# Mutating a minibinder against the probable chemoreceptor glutamine deamidase CheD

Target, CheD from Pseudomonadota: MQHGFEEVLAPNLYYDRHFEMDAVKILPGEYYVSTREILMVTVLGSCVGACIRDRIRGIGGINHFMLPDDKRDENERFSRSMRYGDYAMEILINQLIKLGARRSNLEAKVFGGGNVLPGFKNHVVGERNAQFVIDYLTTEGIPVVAQDLLGNYPRKVYFFPTSGRVLVKKLRSMHNDTIIERELSYSETLRRAKVEGEVELFS

Starting minibinder, 77 residues: MKTITINAGDGKSKKEIVEEIEKKLGKKVSITLFKTSKGEFFSINFTDDDDDDTYYETDIKPDGTIIITIYDDDDDN

Here is the predicted structure of the unmutated complex.
């Protein structure tokens, strides 16, 4: 059964022994939002993660997404990619507002977009994702106060949503196989998905 | 924990910014310029071969000031 694009509330909670706190693992196509300090962790290859918080109220969340790489004609591919990217960002922001965040207080930190996928034509995938997230946030008037984008390595990102701190760890290339497999699987899911029932930002 | 501050908005070249970061931080970096429909942006990428187990934190001020903090694994946070 085929459904439209889905951004899923991340289900993988665990206890992080290094930081000694509750944590949630964010996989491709997932997001999480919280009013309390829970460590939000994701591993980004060519995908991007936006860490967004209300800087006054300490409400924050994170997503993990990429733009679909659709083989349709150029206009349909561009439109579909923009709609999915808009959807991924709108879900995250709307959920923050539902928890009590105010749009005027939002700030963002963005990560990922690395050139890590194999293949002759995959070198621009990360750049497209990074370009999208910056353009979206700029258009929406949400300041980007930190960024660690592009490069040729994966990143492990640790977001502390109440304080707004984001720690990044560069991952060595020998661990890329699992990350690449997940991103290729996610990319295929996006190629097959249908965009319906667009979500609009709350105000 | 080591924190550095760079003023990238004062007309410095890409090369000058890289040299200042490397001198102050002791880590090798590169800067990638990328274009969006809203302008040109840049990203700082750490290229040091031996920087496993290091955490990075970056902050960008509205005036173009960049603050970078590096933590080792055995640091608090």
């Amino acid at each position: 059964m085929q459904h439209g694009f889905e951004e899923v509330l991340a289900p993988n909670l665990y206890y992080d022994r290094h930081f000694e706190m509750d944590a949630v693992k964010i996989l491709p196509g997932e997001y999480y939002v919280s009013t309390r300090e829970i460590l939000m962790v994701t591993v980004l290859g060519s995908c991007v993660g936006a860490c967004i918080r209300d800087r006054i109220r300490g409400i924050g969340g994170i997503n993990h997404f990429m733009l679909p790489d659709d083989k349709r004609d150029e206009n349909e591919r561009f439109s579909r990619s923009m709609r999915y990217g808009d959807y991924a960002m709108e879900i995250l922001i709307n959920q923050l507002i539902k928890l009590g965040a105010r749009r005027s207080n939002l700030e963002a930190k963005v990560f990922g977009g690395g050139n890590v996928l194999p293949g002759f034509k995959n070198h621009v995938v990360g750049e497209r994702n990074a370009q999208f997230v910056i353009d979206y946030l700029t258009t929406e008037g949400i300041p980007v106060v930190a960024q660690d984008l592009l490069g040729n390595y994966p990143r492990k990102v640790y977001f502390f949503p109440t304080s707004g701190r984001v720690l990044v760890k560069k991952l060595r290339s020998m661990h890329n196989d699992t990350i690449i497999e997940r991103e290729l699987s996610y990319s295929e899911t996006l190629r097959r998905a249908k965009v319906e029932g667009e979500v609009e930002l709350f105000s | 924990m080591k924190t550095i501050t760079i003023n990238a908005g004062d007309g410095k070249s890409k090369k000058e910014i890289v040299e200042e970061i490397e001198k102050k931080l002791g880590k090798k970096v590169s800067i990638t310029l990328f274009k969006t429909s809203k302008g040109e942006f840049f990203s700082i990428n750490f290229t040091d071969d031996d920087d496993d187990d290091t955490y990075y934190e970056t902050d960008i001020k509205p005036d173009g000031t960049i603050i970078i903090t590096i933590y080792d694994d055995d640091d608090d946070n």

The binder covered a target helix carrying Q131, I134 and D135, the stretch from V145 to Y153, and a strand and loop from R165 to R172, beside H18 and F19. Its second strand lay against the helix, its third followed Q147 to Y153, and its fourth made backbone hydrogen bonds with V145 and V168. Throughout, H18, F19 and residues numbered above 100 belong to the target, and all others to the binder.

All structures and outcomes here were computed, and none was measured.

## Trial 1: Y55F, D76V

In the starting design, binder loop residue Y55 hydrogen-bonded to target H18 and rested against F19, Y158, L167 and K169. D76, in the tail, had no lasting contact. With Y55F and D76V, predicted affinity increased, and both mutations were kept.

F55 lost the hydrogen bond but touched the same residues, while V76 found no steady partner. This largely nonpolar patch probably needed the ring more than the hydroxyl, although neither mutation was tried alone.

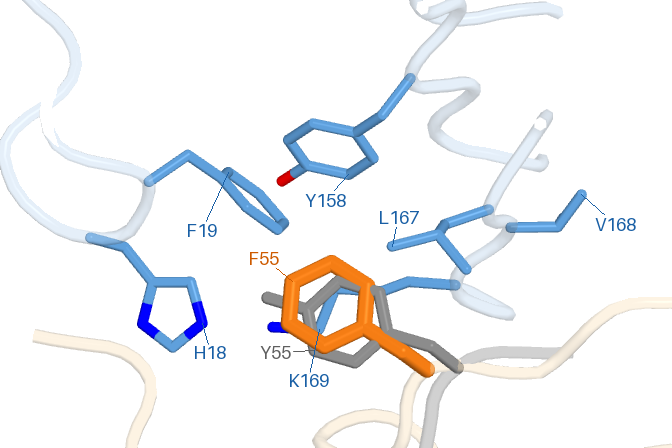
Y55F, with the old side chain in gray, the new one in orange, and target residues including H18, F19, Y158 and L167 in blue. The close-ups each come from a single predicted structure, whose polar contacts are dashed; a bond that most other predictions lack is treated as absent in the text.

## Trial 2: K38I, E57I

Isoleucine replaced both K38, a loop residue lying against target D135 and T138, and fourth-strand E57, which formed a salt bridge with R165 and touched L167. Predicted affinity was far lower than for the best design so far.

The binder could no longer be placed reliably. Losing charges that complemented D135 and R165 was a plausible cause.

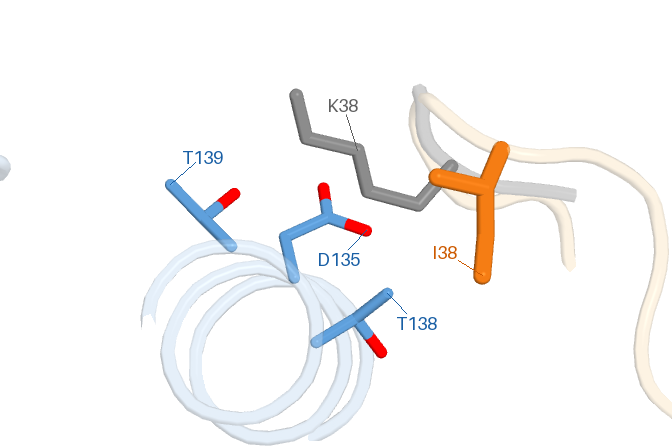
K38I beside target D135, T138 and T139.

## Trial 3: F46M, D74W

Third-strand F46 hydrogen-bonded through its backbone to target Y153, and tail residue D74 had no stable partner. The F46M, D74W variant was expected to be a much weaker binder.

M46 kept that bond and added one to K170, and W74 reached H18. Elsewhere, binder N45 lost contact with G151, and D52 with L171 and the R172 backbone. Those losses may have outweighed the gains, but did not clearly explain so large a drop.

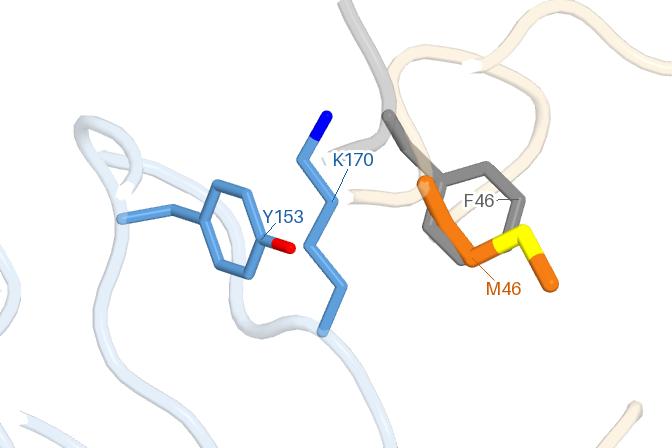
F46M near target Y153 and K170.

## Trial 4: F34G, K38G, D48I, Y71K

Second-strand F34 touched target Q131, I134 and L150. In the binder's loops, K38 met D135 and T138, the D48 backbone bonded to K170, and Y71 bonded to R165 while touching L167. Together, the four mutations decreased predicted affinity sharply.

No dependable binding arrangement emerged. The glycines removed packing surface and may have loosened the fold, while K71 may have been repelled by target R165.

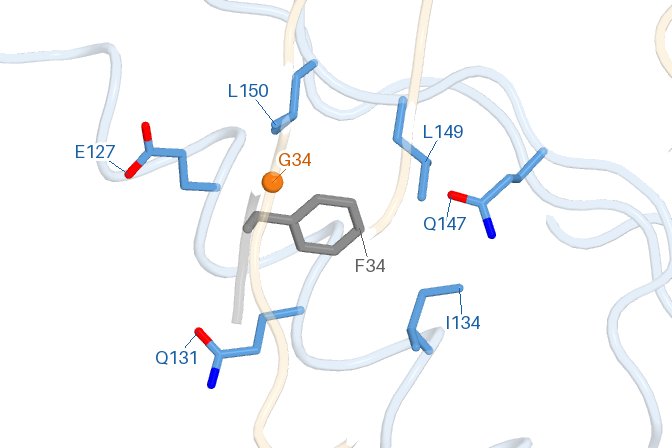
F34G among target Q131, I134, L149 and L150.

## Trial 5: F34L, T54L

Leucine replaced F34, whose ring lay against target Q131, I134 and L150, and loop residue T54, which only grazed V168 and K169. Predicted affinity was higher, making this the best design so far.

L34 touched A130, Q131 and L150, and the L54 backbone paired with that of K170. Binder D52 traded its contacts with L171 and the R172 backbone for a salt bridge to K170. A smaller hydrophobic residue beside the helix, a better-seated loop, or both may have helped.

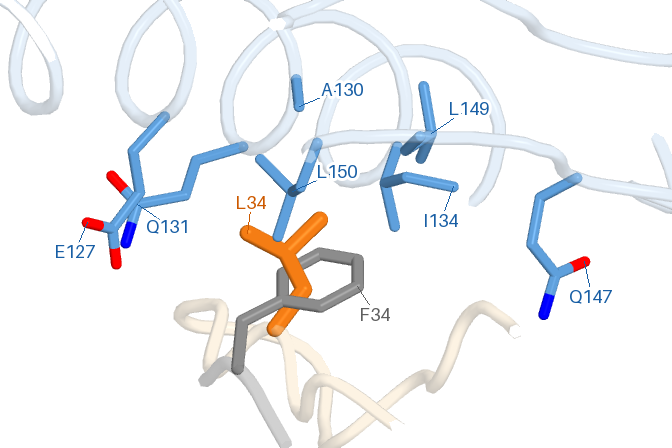
F34L with target A130, Q131, I134 and L150.

## Trial 6: T36W, N45I

Second-strand T36 sat against the target helix and hydrogen-bonded to D135. Third-strand N45 bonded to Y153 and the L149 backbone. Predicted affinity decreased with T36W and N45I.

W36 touched I134, D135 and T138, and I45 stayed against G151 and Y153, but those hydrogen bonds were gone, as was the salt bridge from binder D53 to R172. Nonpolar bulk seemed a poor substitute for polar partners here.

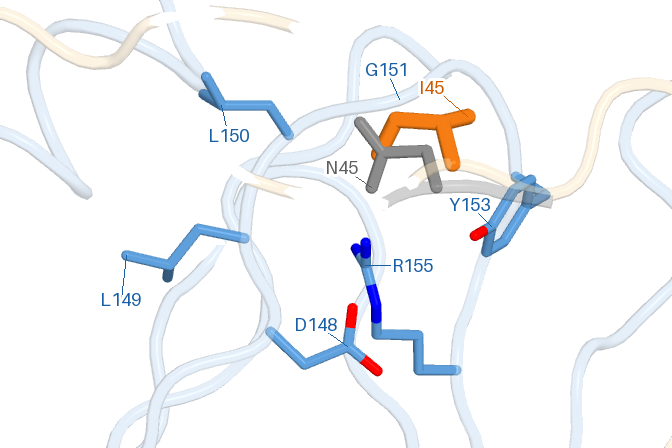
N45I beside target L149, G151 and Y153.

## Trial 7: S43K, D53Q

S43, in the third strand, touched target L149 and hydrogen-bonded to its backbone. Loop residue D53 touched K169, paired with the K170 backbone and formed a salt bridge with R172. S43K with D53Q gave a far lower predicted affinity.

The binder's position became uncertain. Lysine may have been too long for the serine's place, and glutamine lacked the charge to pair with R172.

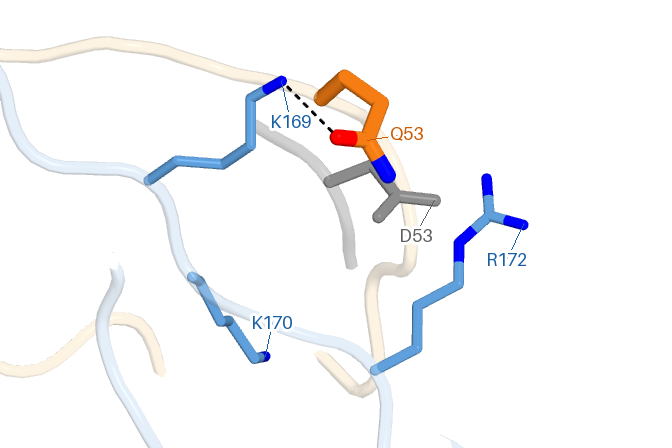
D53Q near target K169, K170 and R172.

## Trial 8: T36S, N45H, D48S, Y56K

T36 hydrogen-bonded to target D135, N45 bonded to L149 and Y153, and D48 brushed K170. Fourth-strand Y56 bonded to D148, touched K170 and paired with the V168 backbone. The variant with all four mutations was expected to be a stronger binder and became the best design so far.

K56 formed a salt bridge with D148 and kept the backbone pairing. H45 preserved the asparagine's bonds, and the S48 backbone bonded to K170. S36 only skimmed the helix, but binder T32 and L34 gained contact with L149, and F41 with T138. The new charge pair was a plausible contributor, though no mutation was isolated.

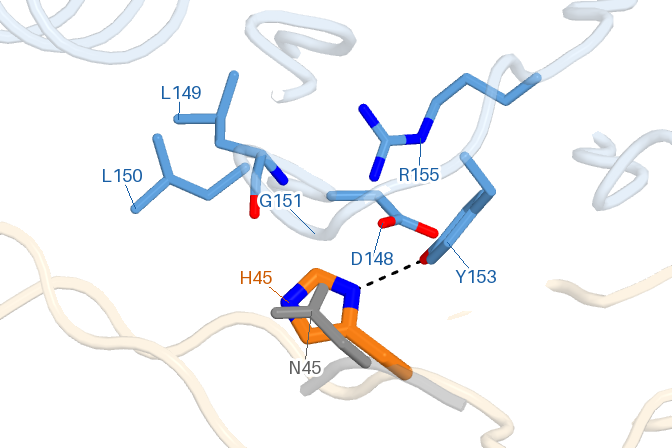
N45H with target L149, G151 and Y153.

## Trial 9: K27H, S43T

Loop residue K27 made no steady contact, while S43 lay against target D148 and L149 and bonded to the L149 backbone. Predicted affinity decreased greatly with K27H and S43T.

H27 stayed off the target. T43 kept the hydrogen bond but lost its packing against L149, and the recent gains at binder T32, L34 and F41 disappeared. Threonine's extra methyl group may have disturbed a close fit.

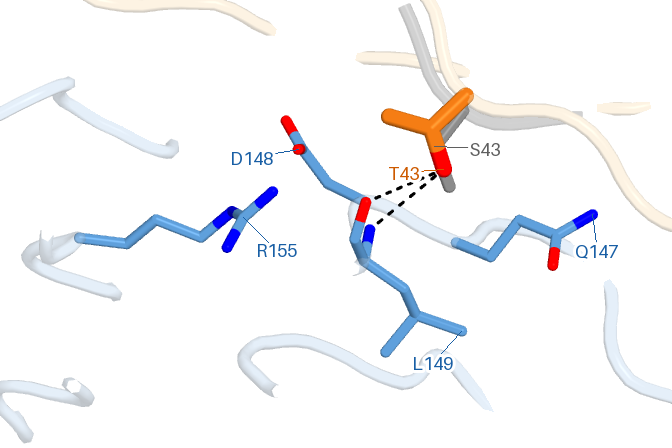
S43T beside target Q147, D148, L149 and R155.

## Trial 10: I6F, S43T

S43T, at the contact with target D148 and L149, was next paired with I6F, at a first-strand position outside the interface. Predicted affinity was lower than for the best design so far.

F6 made no lasting contact and T43 retained the serine's, yet the same T32, L34 and F41 contacts vanished. The repetition pointed toward the shared threonine.

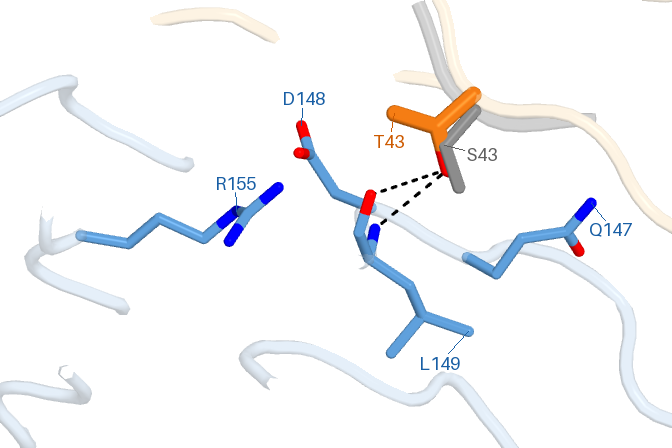
S43T among target Q147, D148, L149 and R155.

## Trial 11: S43Y, D73T

Tyrosine replaced S43 beside target D148 and L149, and threonine replaced tail residue D73, which had only slight contact with H18. This design was expected to be a far weaker binder.

The prediction did not settle on a complex. A large ring probably could not fit while keeping the serine's short link to the target backbone.

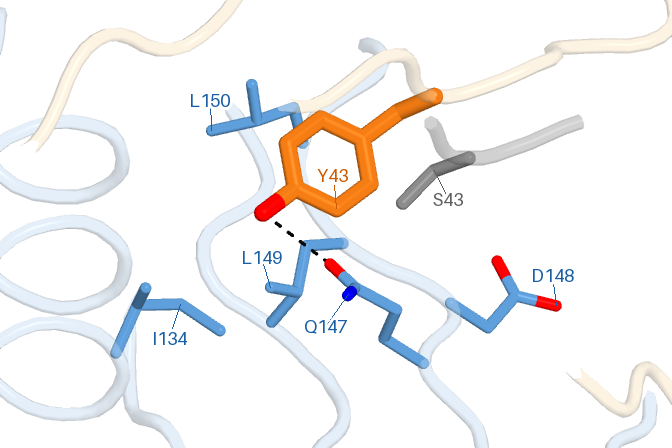
S43Y with target I134, Q147, D148, L149 and L150.

## Trial 12: F42Y, H45Y, F55H, K56Q

The backbone of third-strand F42 bonded to target Q147, and H45 bonded to L149 and Y153. F55 occupied the patch around F19, Y158 and L167, and K56 paired with D148. After the four substitutions, predicted affinity was much lower.

The modelled complex was too uncertain to read contacts from. A more polar ring at 55 and the lost charge at 56 were possible causes, inseparable from the new tyrosines.

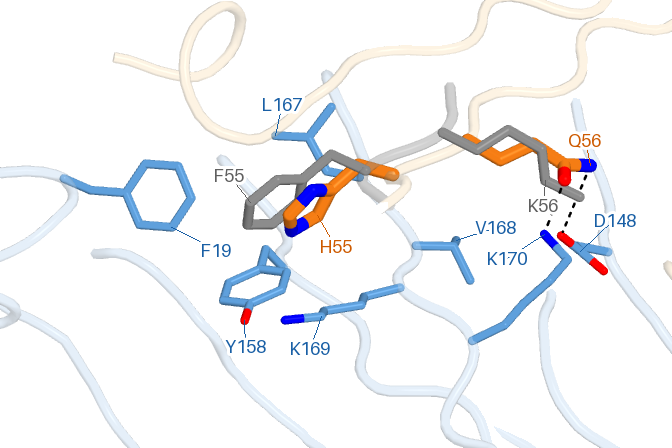
F55H and K56Q near target F19, D148, Y158, L167 and V168.

## Trial 13: S43F, F46E

S43 held its hydrogen bond to the target L149 backbone, whereas F46 by now only grazed K170. S43F and F46E together decreased predicted affinity steeply.

F43 touched I134, Q147, L149 and L150, and E46 met Y153 and formed a salt bridge with K170. However, the serine's bond was lost, and binder L34 parted from L149 and L150. The ring may have crowded out existing packing.

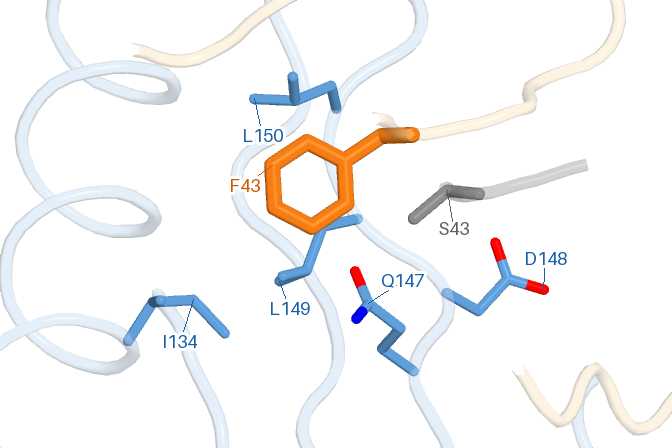
S43F among target I134, Q147, L149 and L150.

## Trial 14: S43T, D59E

S43T, next to target D148 and L149, came with D59E, at a fourth-strand aspartate that formed a salt bridge with K109. A much weaker binder was predicted.

E59 lost the bridge despite keeping its charge, suggesting that length mattered. T43 still bonded to L149 but shifted from D148 toward L150. Every S43T variant had lowered predicted affinity, which implicated threonine without isolating it.

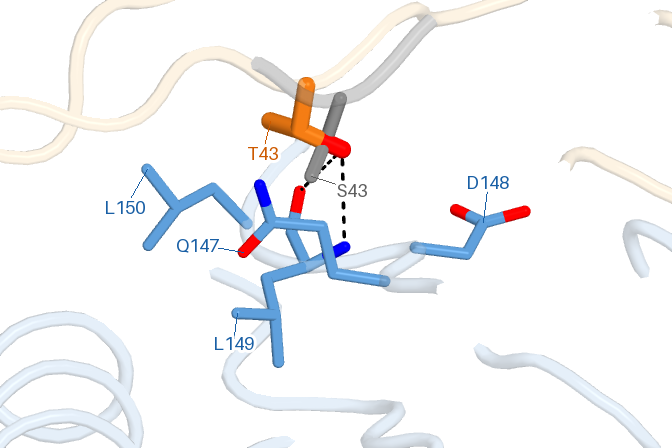
S43T near target Q147, D148, L149 and L150.

## Trial 15: K56R, I60L

In the fourth strand, K56 paired with target D148 and the V168 backbone, and I60 lightly touched V145 and Q147. Predicted affinity was far lower with K56R and I60L.

R56 kept both interactions and bonded to Y153, but came close to the positive charge of R155. L60 gained a backbone bond to V145, while binder T32 and L34 lost their links to L149, and F41 its contact with T138. Repulsion or a shifted binder may have outweighed the added bonds.

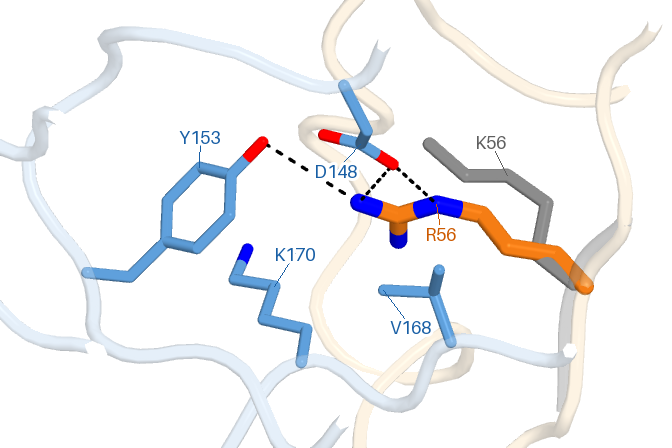
K56R beside target D148, Y153, V168 and K170.

## Trial 16: I31L, T32S

In the second strand, I31 had no regular target partner, while T32 touched L150 and bonded to the L149 backbone. I31L and T32S left predicted affinity about the same and were not kept.

L31 stayed out of contact, and S32 still touched L150 without the hydrogen bond. That bond therefore seemed dispensable, and unlikely to explain the earlier drops by itself.

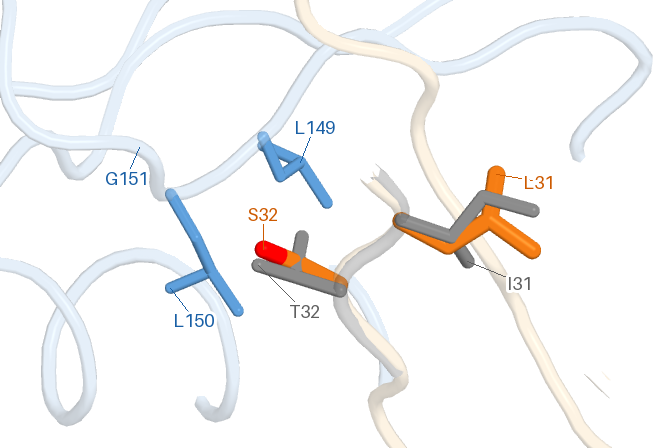
T32S and I31L with target L149, L150 and G151.

## Trial 17: M1P, D74S

M1 and D74, at opposite ends of the binder, had no persistent target contacts. Predicted affinity was essentially unchanged by M1P and D74S, and the best design so far stood.

Neither new residue engaged the target, which probably explained the outcome, although binder D73 gained contact with H18.

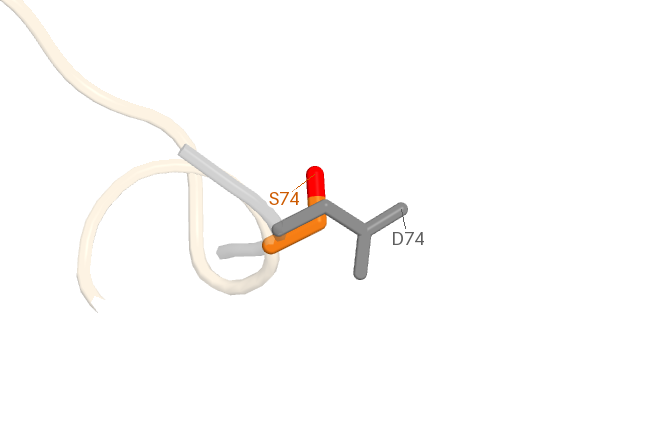
D74S, with no target residue close enough to draw.

## The final design and what the predictions favor

The best design overall came from trial 8 and carried F34L, T36S, N45H, D48S, T54L, Y55F, Y56K and D76V. Its interface was modelled with confidence, and its predicted affinity was far higher than that of the starting design.

Final sequence: MKTITINAGDGKSKKEIVEEIEKKLGKKVSITLLKSSKGEFFSIHFTSDDDDDLFKETDIKPDGTIIITIYDDDDVN

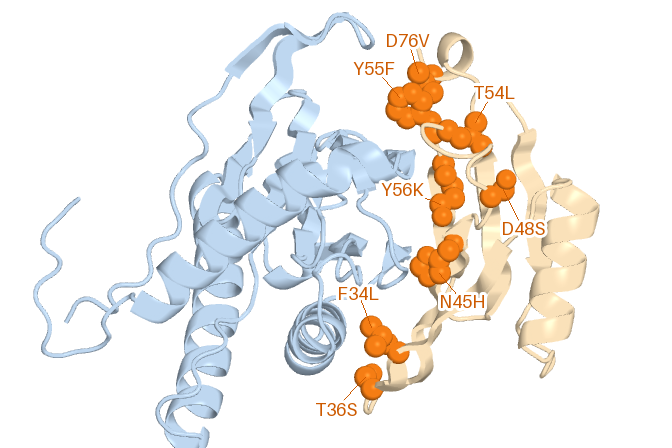
The final complex, with the target in pale blue, the binder in pale orange and side chains that differ from the start as orange spheres.

The predictions favor a binder that follows the target's exposed backbone at Q147, L149, V168 and K170. Beside L149, they favor a small serine at binder position 43 and a hydrogen-bonding side chain, such as histidine, at 45. Hydrophobic residues flank these bonds: leucine at 34 against L149 and L150, phenylalanine at 41 against I134, and phenylalanine at 55 on the F19, Y158 and L167 patch, which V76 also reached in the final model. Complementary charges complete the interface, with binder K56 facing target D148, and binder D52, E57 and D59 facing K170, R165 and K109, respectively.

The predictions disfavored variants with anything larger than serine at 43, glycine at 34, isoleucine at 45 or histidine at 55. The same held for removing the charge at 38, 53, 56 or 57, and for lengthening the charged side chain at 56 or 59. Because mutations always came in groups, these preferences remain inferences. Added contacts alone were a poor guide to predicted affinity when established ones were lost.